The target was a bacterial DUF3788 family protein with the sequence: MDERPFSDKTIQPSDEDIKRILNKSYIYYSELNILANQFKKEWHFSKSSGWMLKVHNGKKALFYLIPLNNSFIISLTLREQEKSEFISNNNLIELHNQIKNAKKYSEGFALKFEISDNESFLPLKTLIDELIVKRLQF

The starting antibody Fv, numbered sequentially along each chain, was: VH: QVQLVQSGAEVKKPGSSVKVSCKASGYSITDGTIHWVRQAPGQGLEWIGYIVAGYGITEYNQKFKDKATITADESTNTAYMELSSLRSEDTAVYYCARDIVPLHYWGQGTLVTVSS VL: DIQMTQSPSTLSASVGDRVTITCSASSSVNYVHWYQQKPGKAPKLLIYTTNNLESGVPARFSGSGSGTEFTLTISSLQPDDFATYYCHQSFLQPYTFGQGTKVEVK

All structures and binding effects described here were predicted by computation, and none was measured experimentally.

The first variant changed light-chain Phe91 to Leu and Leu92 to Lys, and it was a far poorer predicted binder than the starting design. In CDR-L3, Phe91 had rested against target Phe121, Leu122 and Lys125, and Leu92 against target Tyr28 and Phe121. The variant could not be placed reliably on the target. Losing a ring and adding a charge probably suited this largely nonpolar patch badly, although the two effects were not separated.

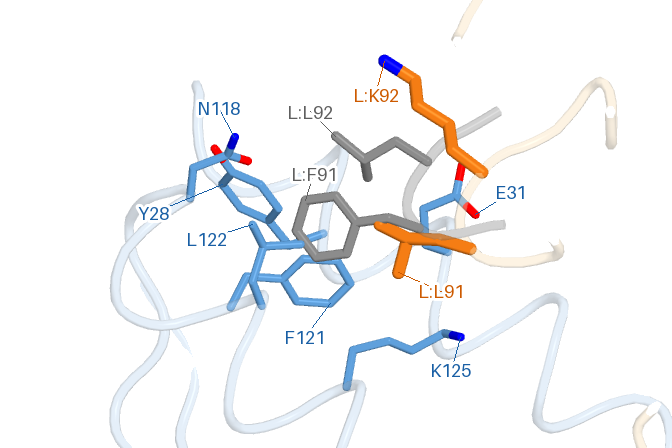
Light-chain Phe91 to Leu and Leu92 to Lys are shown with old side chains in gray, new ones in orange and target residues, including Tyr28, Phe121, Leu122 and Lys125, in blue. Throughout, dashed lines are the polar contacts of just the one model drawn; the text follows the consensus of the predictions, so the two can differ.

Light-chain Asn52 to Thr with Tyr95 to Asn scored about level with the starting design, which remained the working design. Position 52, in CDR-L2, made no stable contact with either side chain, while CDR-L3 lost the hydrogen bond from Tyr95 to target Glu31. The antibody shifted, giving up contacts with target Ile34, Asn37 and Asp129, but heavy-chain Thr33 gained a hydrogen bond to target Gln38 and heavy-chain Tyr55 settled against target Phe39 and Lys40. These gains may have offset the losses.

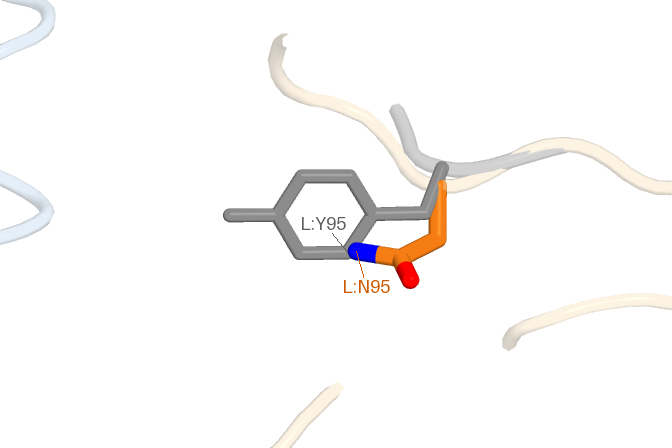
Light-chain Tyr95 to Asn is shown with the earlier binder superimposed on the new pose.

Heavy-chain Thr33 to Leu combined with light-chain Asn30 to Tyr had a strongly negative predicted effect. Thr33, in CDR-H1, had no consistent partner in the working design, whereas Asn30, in CDR-L1, lay against target Leu122 and hydrogen-bonded to target Asp129. No dependable complex emerged. A bulky ring may have been unable to stand in for the short amide, but the heavy-chain mutation could also have contributed.

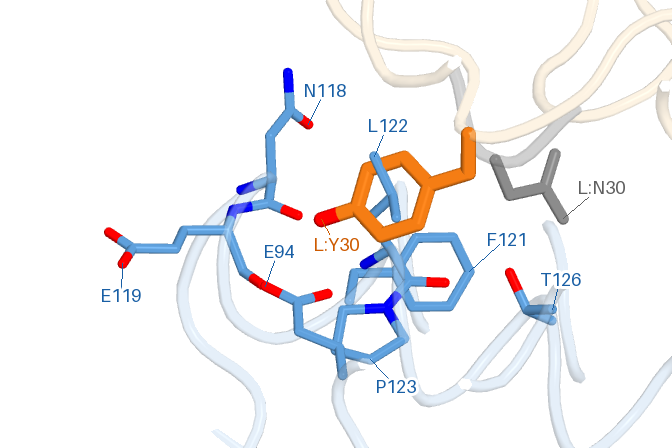
Light-chain Asn30 to Tyr is overlaid on the earlier pose, near target Phe121, Leu122, Pro123 and Thr126.

The variant carrying heavy-chain Glu59 to Arg and light-chain Gln93 to Tyr scored far below the working design. Glu59, in CDR-H2, had made no lasting contact, and Gln93, in CDR-L3, had hydrogen-bonded to target Glu31 through its backbone. Since tyrosine could in principle keep that bond, and the new binding mode was uncertain, the contacts did not explain the loss.

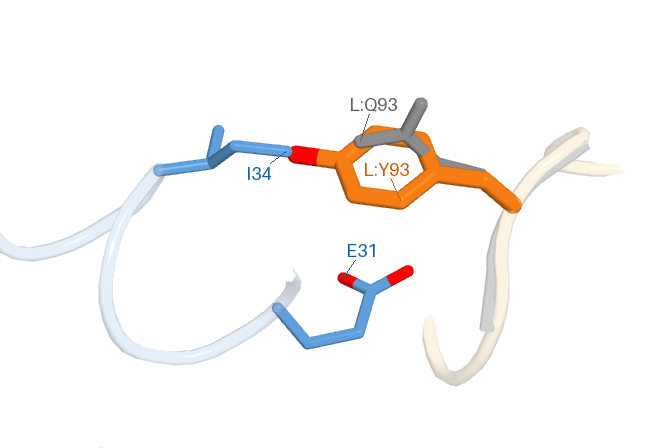
Light-chain Gln93 to Tyr is overlaid on the earlier pose, beside target Glu31 and Ile34.

Mutating light-chain Val29 to Trp and Leu92 to Tyr gave a much poorer predicted binder. Val29, in CDR-L1, had only grazed target Leu122, while Leu92 had fitted against target Tyr28 and Phe121. The variant had no well-defined position on the target, possibly because the larger rings crowded the loops or the interface.

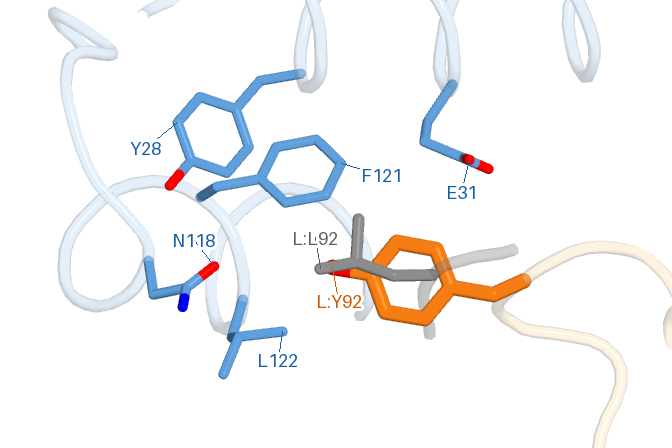
Light-chain Leu92 to Tyr is shown with target Tyr28, Glu31, Asn118, Phe121 and Leu122.

For light-chain Thr50 to Gln with Gln93 to Ile, the predicted effect was strongly negative. Thr50, in CDR-L2, had made marginal contact with target Asn91, and Gln93 had supplied the backbone bond to target Glu31. A β-branched isoleucine might have disturbed that backbone, but without a trustworthy model of the complex the cause remained open.

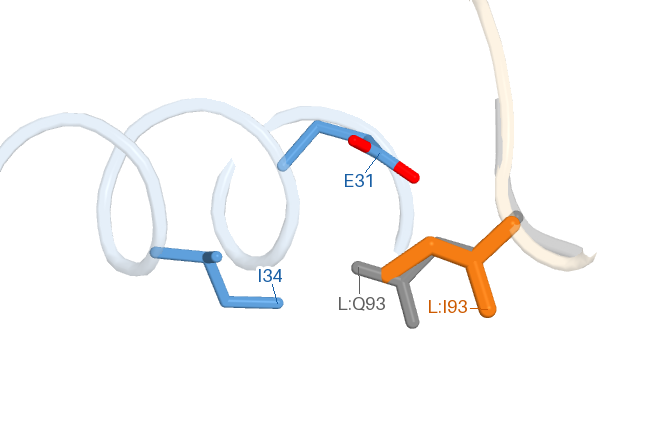
Light-chain Gln93 to Ile is overlaid on the earlier pose, beside target Glu31 and Ile34.

The single mutation of light-chain Ser90 to Phe produced a better predicted binder, which became the working design. This CDR-L3 position kept its backbone hydrogen bond to target Lys125, and light-chain Phe91 gained a backbone bond to the same lysine. The new ring made no evident contact of its own, so it may have acted by adjusting the shape of the loop.

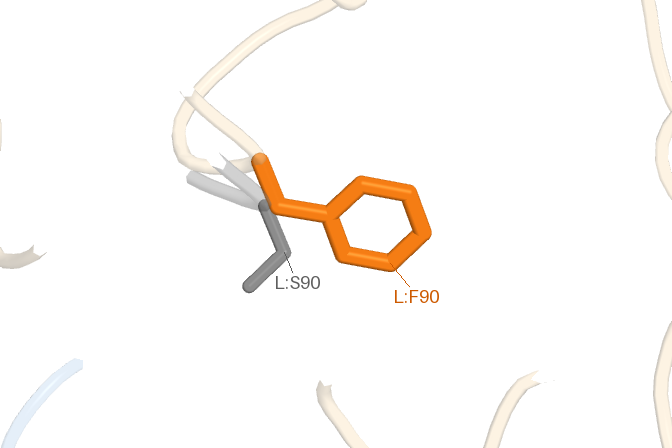
Light-chain Ser90 to Phe is shown in close-up.

On this background, light-chain Phe91 to Pro with Leu92 to Tyr scored far below the working design. The original pair had covered target Tyr28, Glu31, Phe121, Leu122 and Lys125, and no reliable arrangement was found for the replacements. Proline removes the aromatic surface and constrains the backbone, while tyrosine needs more room than leucine, so either could have spoiled the fit.

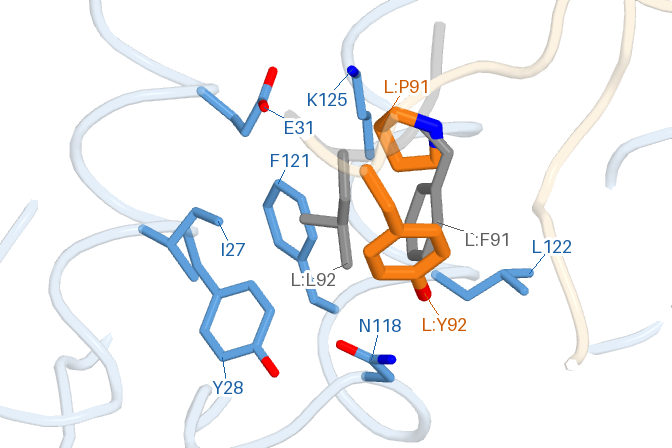
Light-chain Phe91 to Pro and Leu92 to Tyr are overlaid on the earlier pose, near target Tyr28, Glu31, Phe121, Leu122 and Lys125.

Light-chain Ser28 to Phe, made alone, had a large negative predicted effect. The serine, in CDR-L1, had merely brushed target Leu122, yet the variant could not be positioned with confidence. So slight a contact did not account for the result, although the site may have lacked room for a ring.

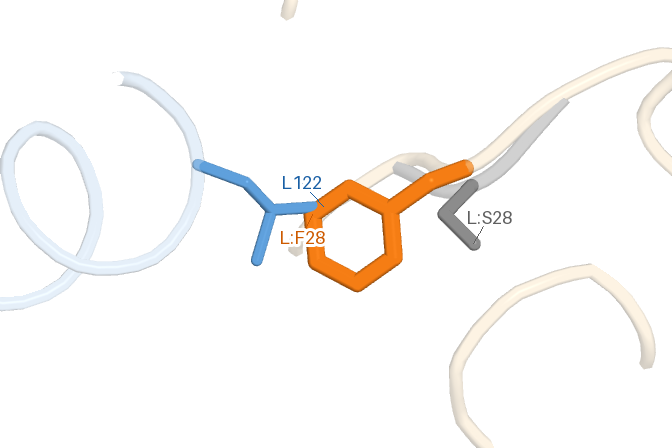
Light-chain Ser28 to Phe is overlaid on the earlier pose, next to target Leu122.

Heavy-chain Tyr55 to Arg together with light-chain Tyr31 to Leu scored far above the working design, and both mutations were carried forward. Leu31, in CDR-L1, preserved the packing against target Asn91, Thr126 and Asp129 but lacked the tyrosine's hydrogen bond to target Glu130. In CDR-H2, a hydrogen bond to the backbone of target Phe39 was lost, and Arg55 lay near target Lys41, an ordinarily unfavorable meeting of like charges. Elsewhere in the light chain, Phe91 lost its backbone bond to target Lys125, but Asn30 gained packing against target Thr126, Tyr48 met target Val133, and the Thr49 backbone bonded to target Asn91. The smaller leucine may have let the light chain seat more closely, though neither mutation was tested alone.

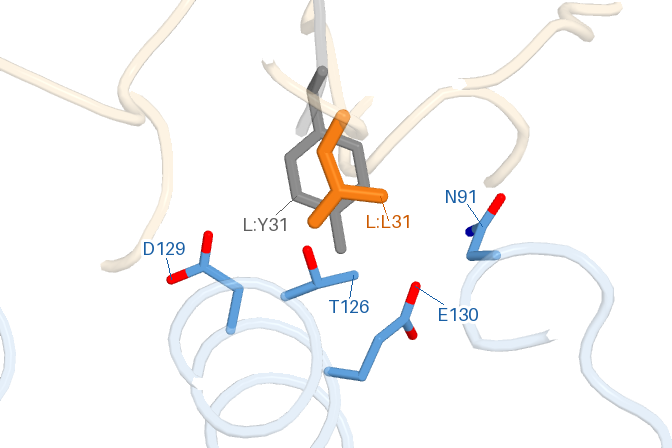
Light-chain Tyr31 to Leu is shown with target Asn91, Thr126, Asp129 and Glu130.

With light-chain Val29 to Leu and Leu92 to Thr, the antibody was a far poorer predicted binder. Position 29 still only skimmed target Leu122. Leu92, however, had packed against target Tyr28, Glu31 and Phe121, and threonine retained just a faint contact with the glutamate. The shorter, more polar side chain apparently could not reach the aromatic residues, a plausible but not isolated cause.

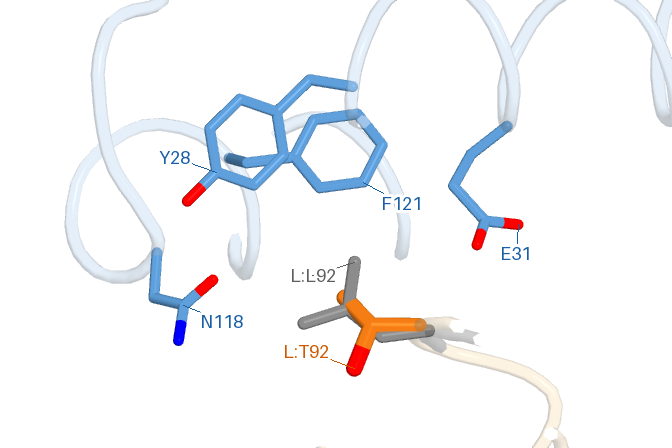
Light-chain Leu92 to Thr is shown with target Tyr28, Glu31, Asn118 and Phe121.

Light-chain Ser28 to Thr with Tyr95 to Val scored below the working design. Tyr95 had hydrogen-bonded to target Glu31 and leaned against both that residue and target Ile34, whereas valine held neither. The antibody moved, bringing Thr28 against target Ile27, transferring heavy-chain Val52 from target Asn37 to Gln38, and parting heavy-chain Tyr50 from target Ile34. Heavy-chain Arg55 also left target Lys41, but this rearrangement seemingly compensated less well than the one seen with asparagine at light-chain position 95.

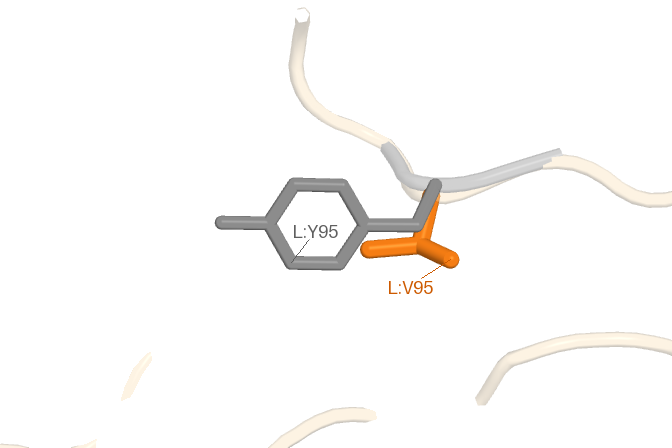
Light-chain Tyr95 to Val is shown with the earlier binder superimposed on the new pose.

The predicted effect of light-chain Phe91 to Tyr was roughly neutral, and the mutation was not kept. The ring maintained its contacts with target Phe121, Leu122 and Lys125, and tyrosine added packing and hydrogen bonding with target Asn118 and a bond to the backbone of target Leu122. The new bonds may only have repaid the cost of removing water from the hydroxyl.

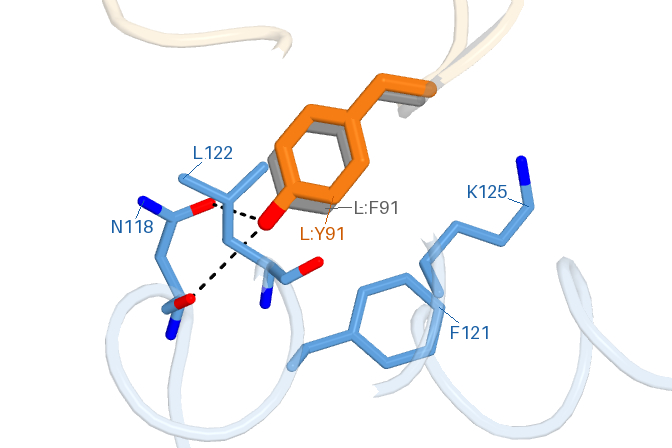
Light-chain Phe91 to Tyr is shown with target Asn118, Phe121, Leu122 and Lys125.

Light-chain Asn52 to Lys with Phe90 to Ser had a positive predicted effect and gave the new working design. Where asparagine had lacked a stable partner, the longer, positively charged lysine formed a salt bridge with target Glu130. The restored Ser90 kept the backbone bond to target Lys125, while heavy-chain Glu59 gained a hydrogen bond to target Ser30 and heavy-chain Val101 met target Leu35. The salt bridge was a plausible source of the gain, but its share could not be separated from that of the reversion.

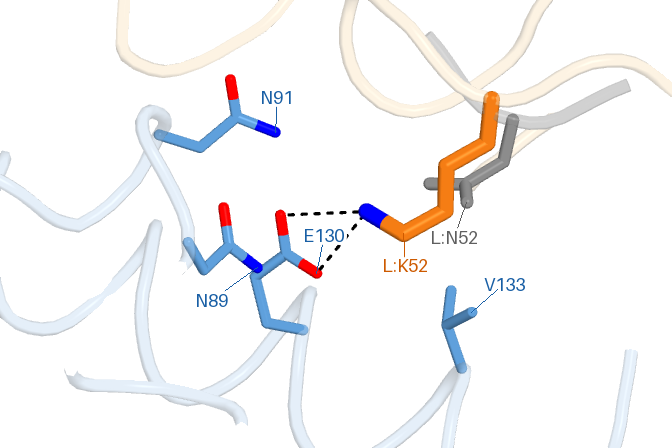
Light-chain Asn52 to Lys is shown with target Asn89, Asn91, Glu130 and Val133.

Changing light-chain Tyr95 to Asp yielded a much poorer predicted binder. The tyrosine had both packed against and hydrogen-bonded to target Glu31, and the variant gave no convincing complex. Because variants with uncharged asparagine or valine here had suffered less or not at all, repulsion from the glutamate probably added to the loss of the ring.

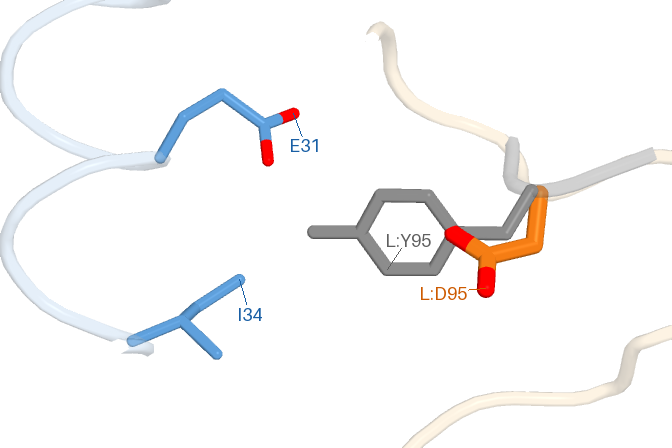
Light-chain Tyr95 to Asp is overlaid on the earlier pose, beside target Glu31 and Ile34.

The framework mutation of light-chain Tyr48 to Glu scored far below the working design. Tyrosine had lain against target Val133 and Phe138, whereas glutamate scarcely reached the valine, and the bond from heavy-chain Glu59 to target Ser30 also disappeared. A carboxylate was presumably a poor match for this hydrophobic surface.

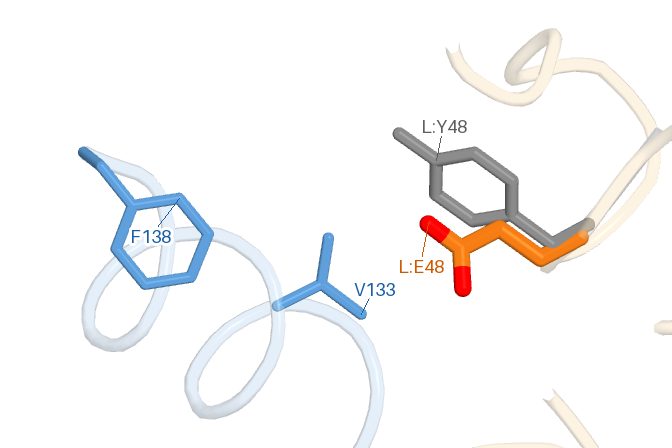
Light-chain Tyr48 to Glu is shown with target Val133 and Phe138.

Light-chain Val29 to Tyr with Tyr48 to Leu had a negative predicted effect. Leucine preserved the packing against target Val133 and Phe138, which may explain why the loss was milder than with glutamate, and position 29 stayed at the fringe of target Leu122. However, light-chain Lys52 lost its salt bridge to target Glu130 and heavy-chain Glu59 its bond to target Ser30. Either mutation could have been responsible.

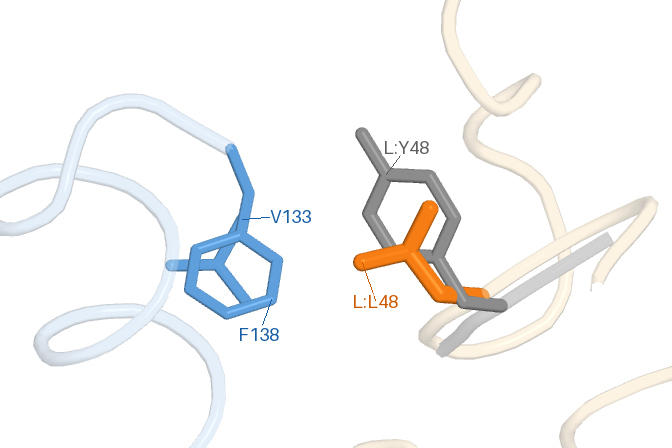
Light-chain Tyr48 to Leu is shown with target Val133 and Phe138.

The best design overall was a far better predicted binder than the start and differed from it by heavy-chain Tyr55 to Arg, light-chain Tyr31 to Leu and light-chain Asn52 to Lys. Its sequence was: VH: QVQLVQSGAEVKKPGSSVKVSCKASGYSITDGTIHWVRQAPGQGLEWIGYIVAGRGITEYNQKFKDKATITADESTNTAYMELSSLRSEDTAVYYCARDIVPLHYWGQGTLVTVSS VL: DIQMTQSPSTLSASVGDRVTITCSASSSVNLVHWYQQKPGKAPKLLIYTTNKLESGVPARFSGSGSGTEFTLTISSLQPDDFATYYCHQSFLQPYTFGQGTKVEVK

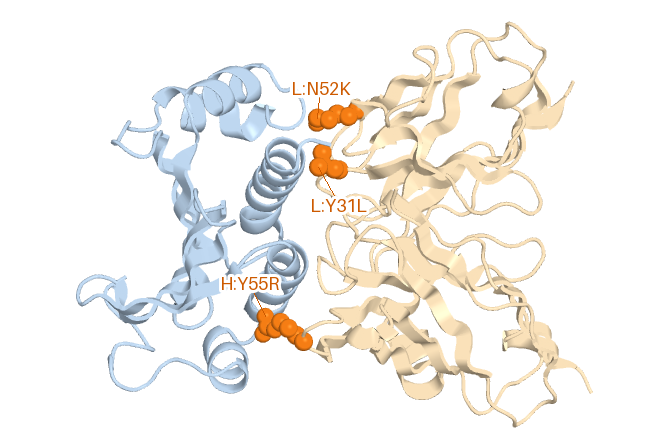
The whole final complex is shown with the target in pale blue, the binder in pale orange and the side chains that differ from the start as orange spheres.

Taken together, the predictions favored a light chain that covered the target's nonpolar patches. This meant an aromatic ring at position 91 against target Phe121, Leu122 and Lys125, leucine at 92 against target Tyr28 and Phe121, and tyrosine at 48 against target Val133 and Phe138. Around these, they favored light-chain partners for the target's charges: Asn30 for target Asp129, Lys52 for target Glu130, Tyr95 and the Gln93 backbone for target Glu31, and the backbone at 90 for target Lys125. Light-chain Leu31 and heavy-chain Arg55 were favored as a pair, while the heavy-chain CDR-H3 contacts with target Leu35, Gln38, Asp129 and Phe138 went untested. The predictions disfavored acidic residues at light-chain 48 and 95, phenylalanine at light-chain 28, and every paired variant that replaced light-chain Val29, Asn30, Leu92 or Gln93. Extra hydrogen bonds alone did not ensure a better predicted binder.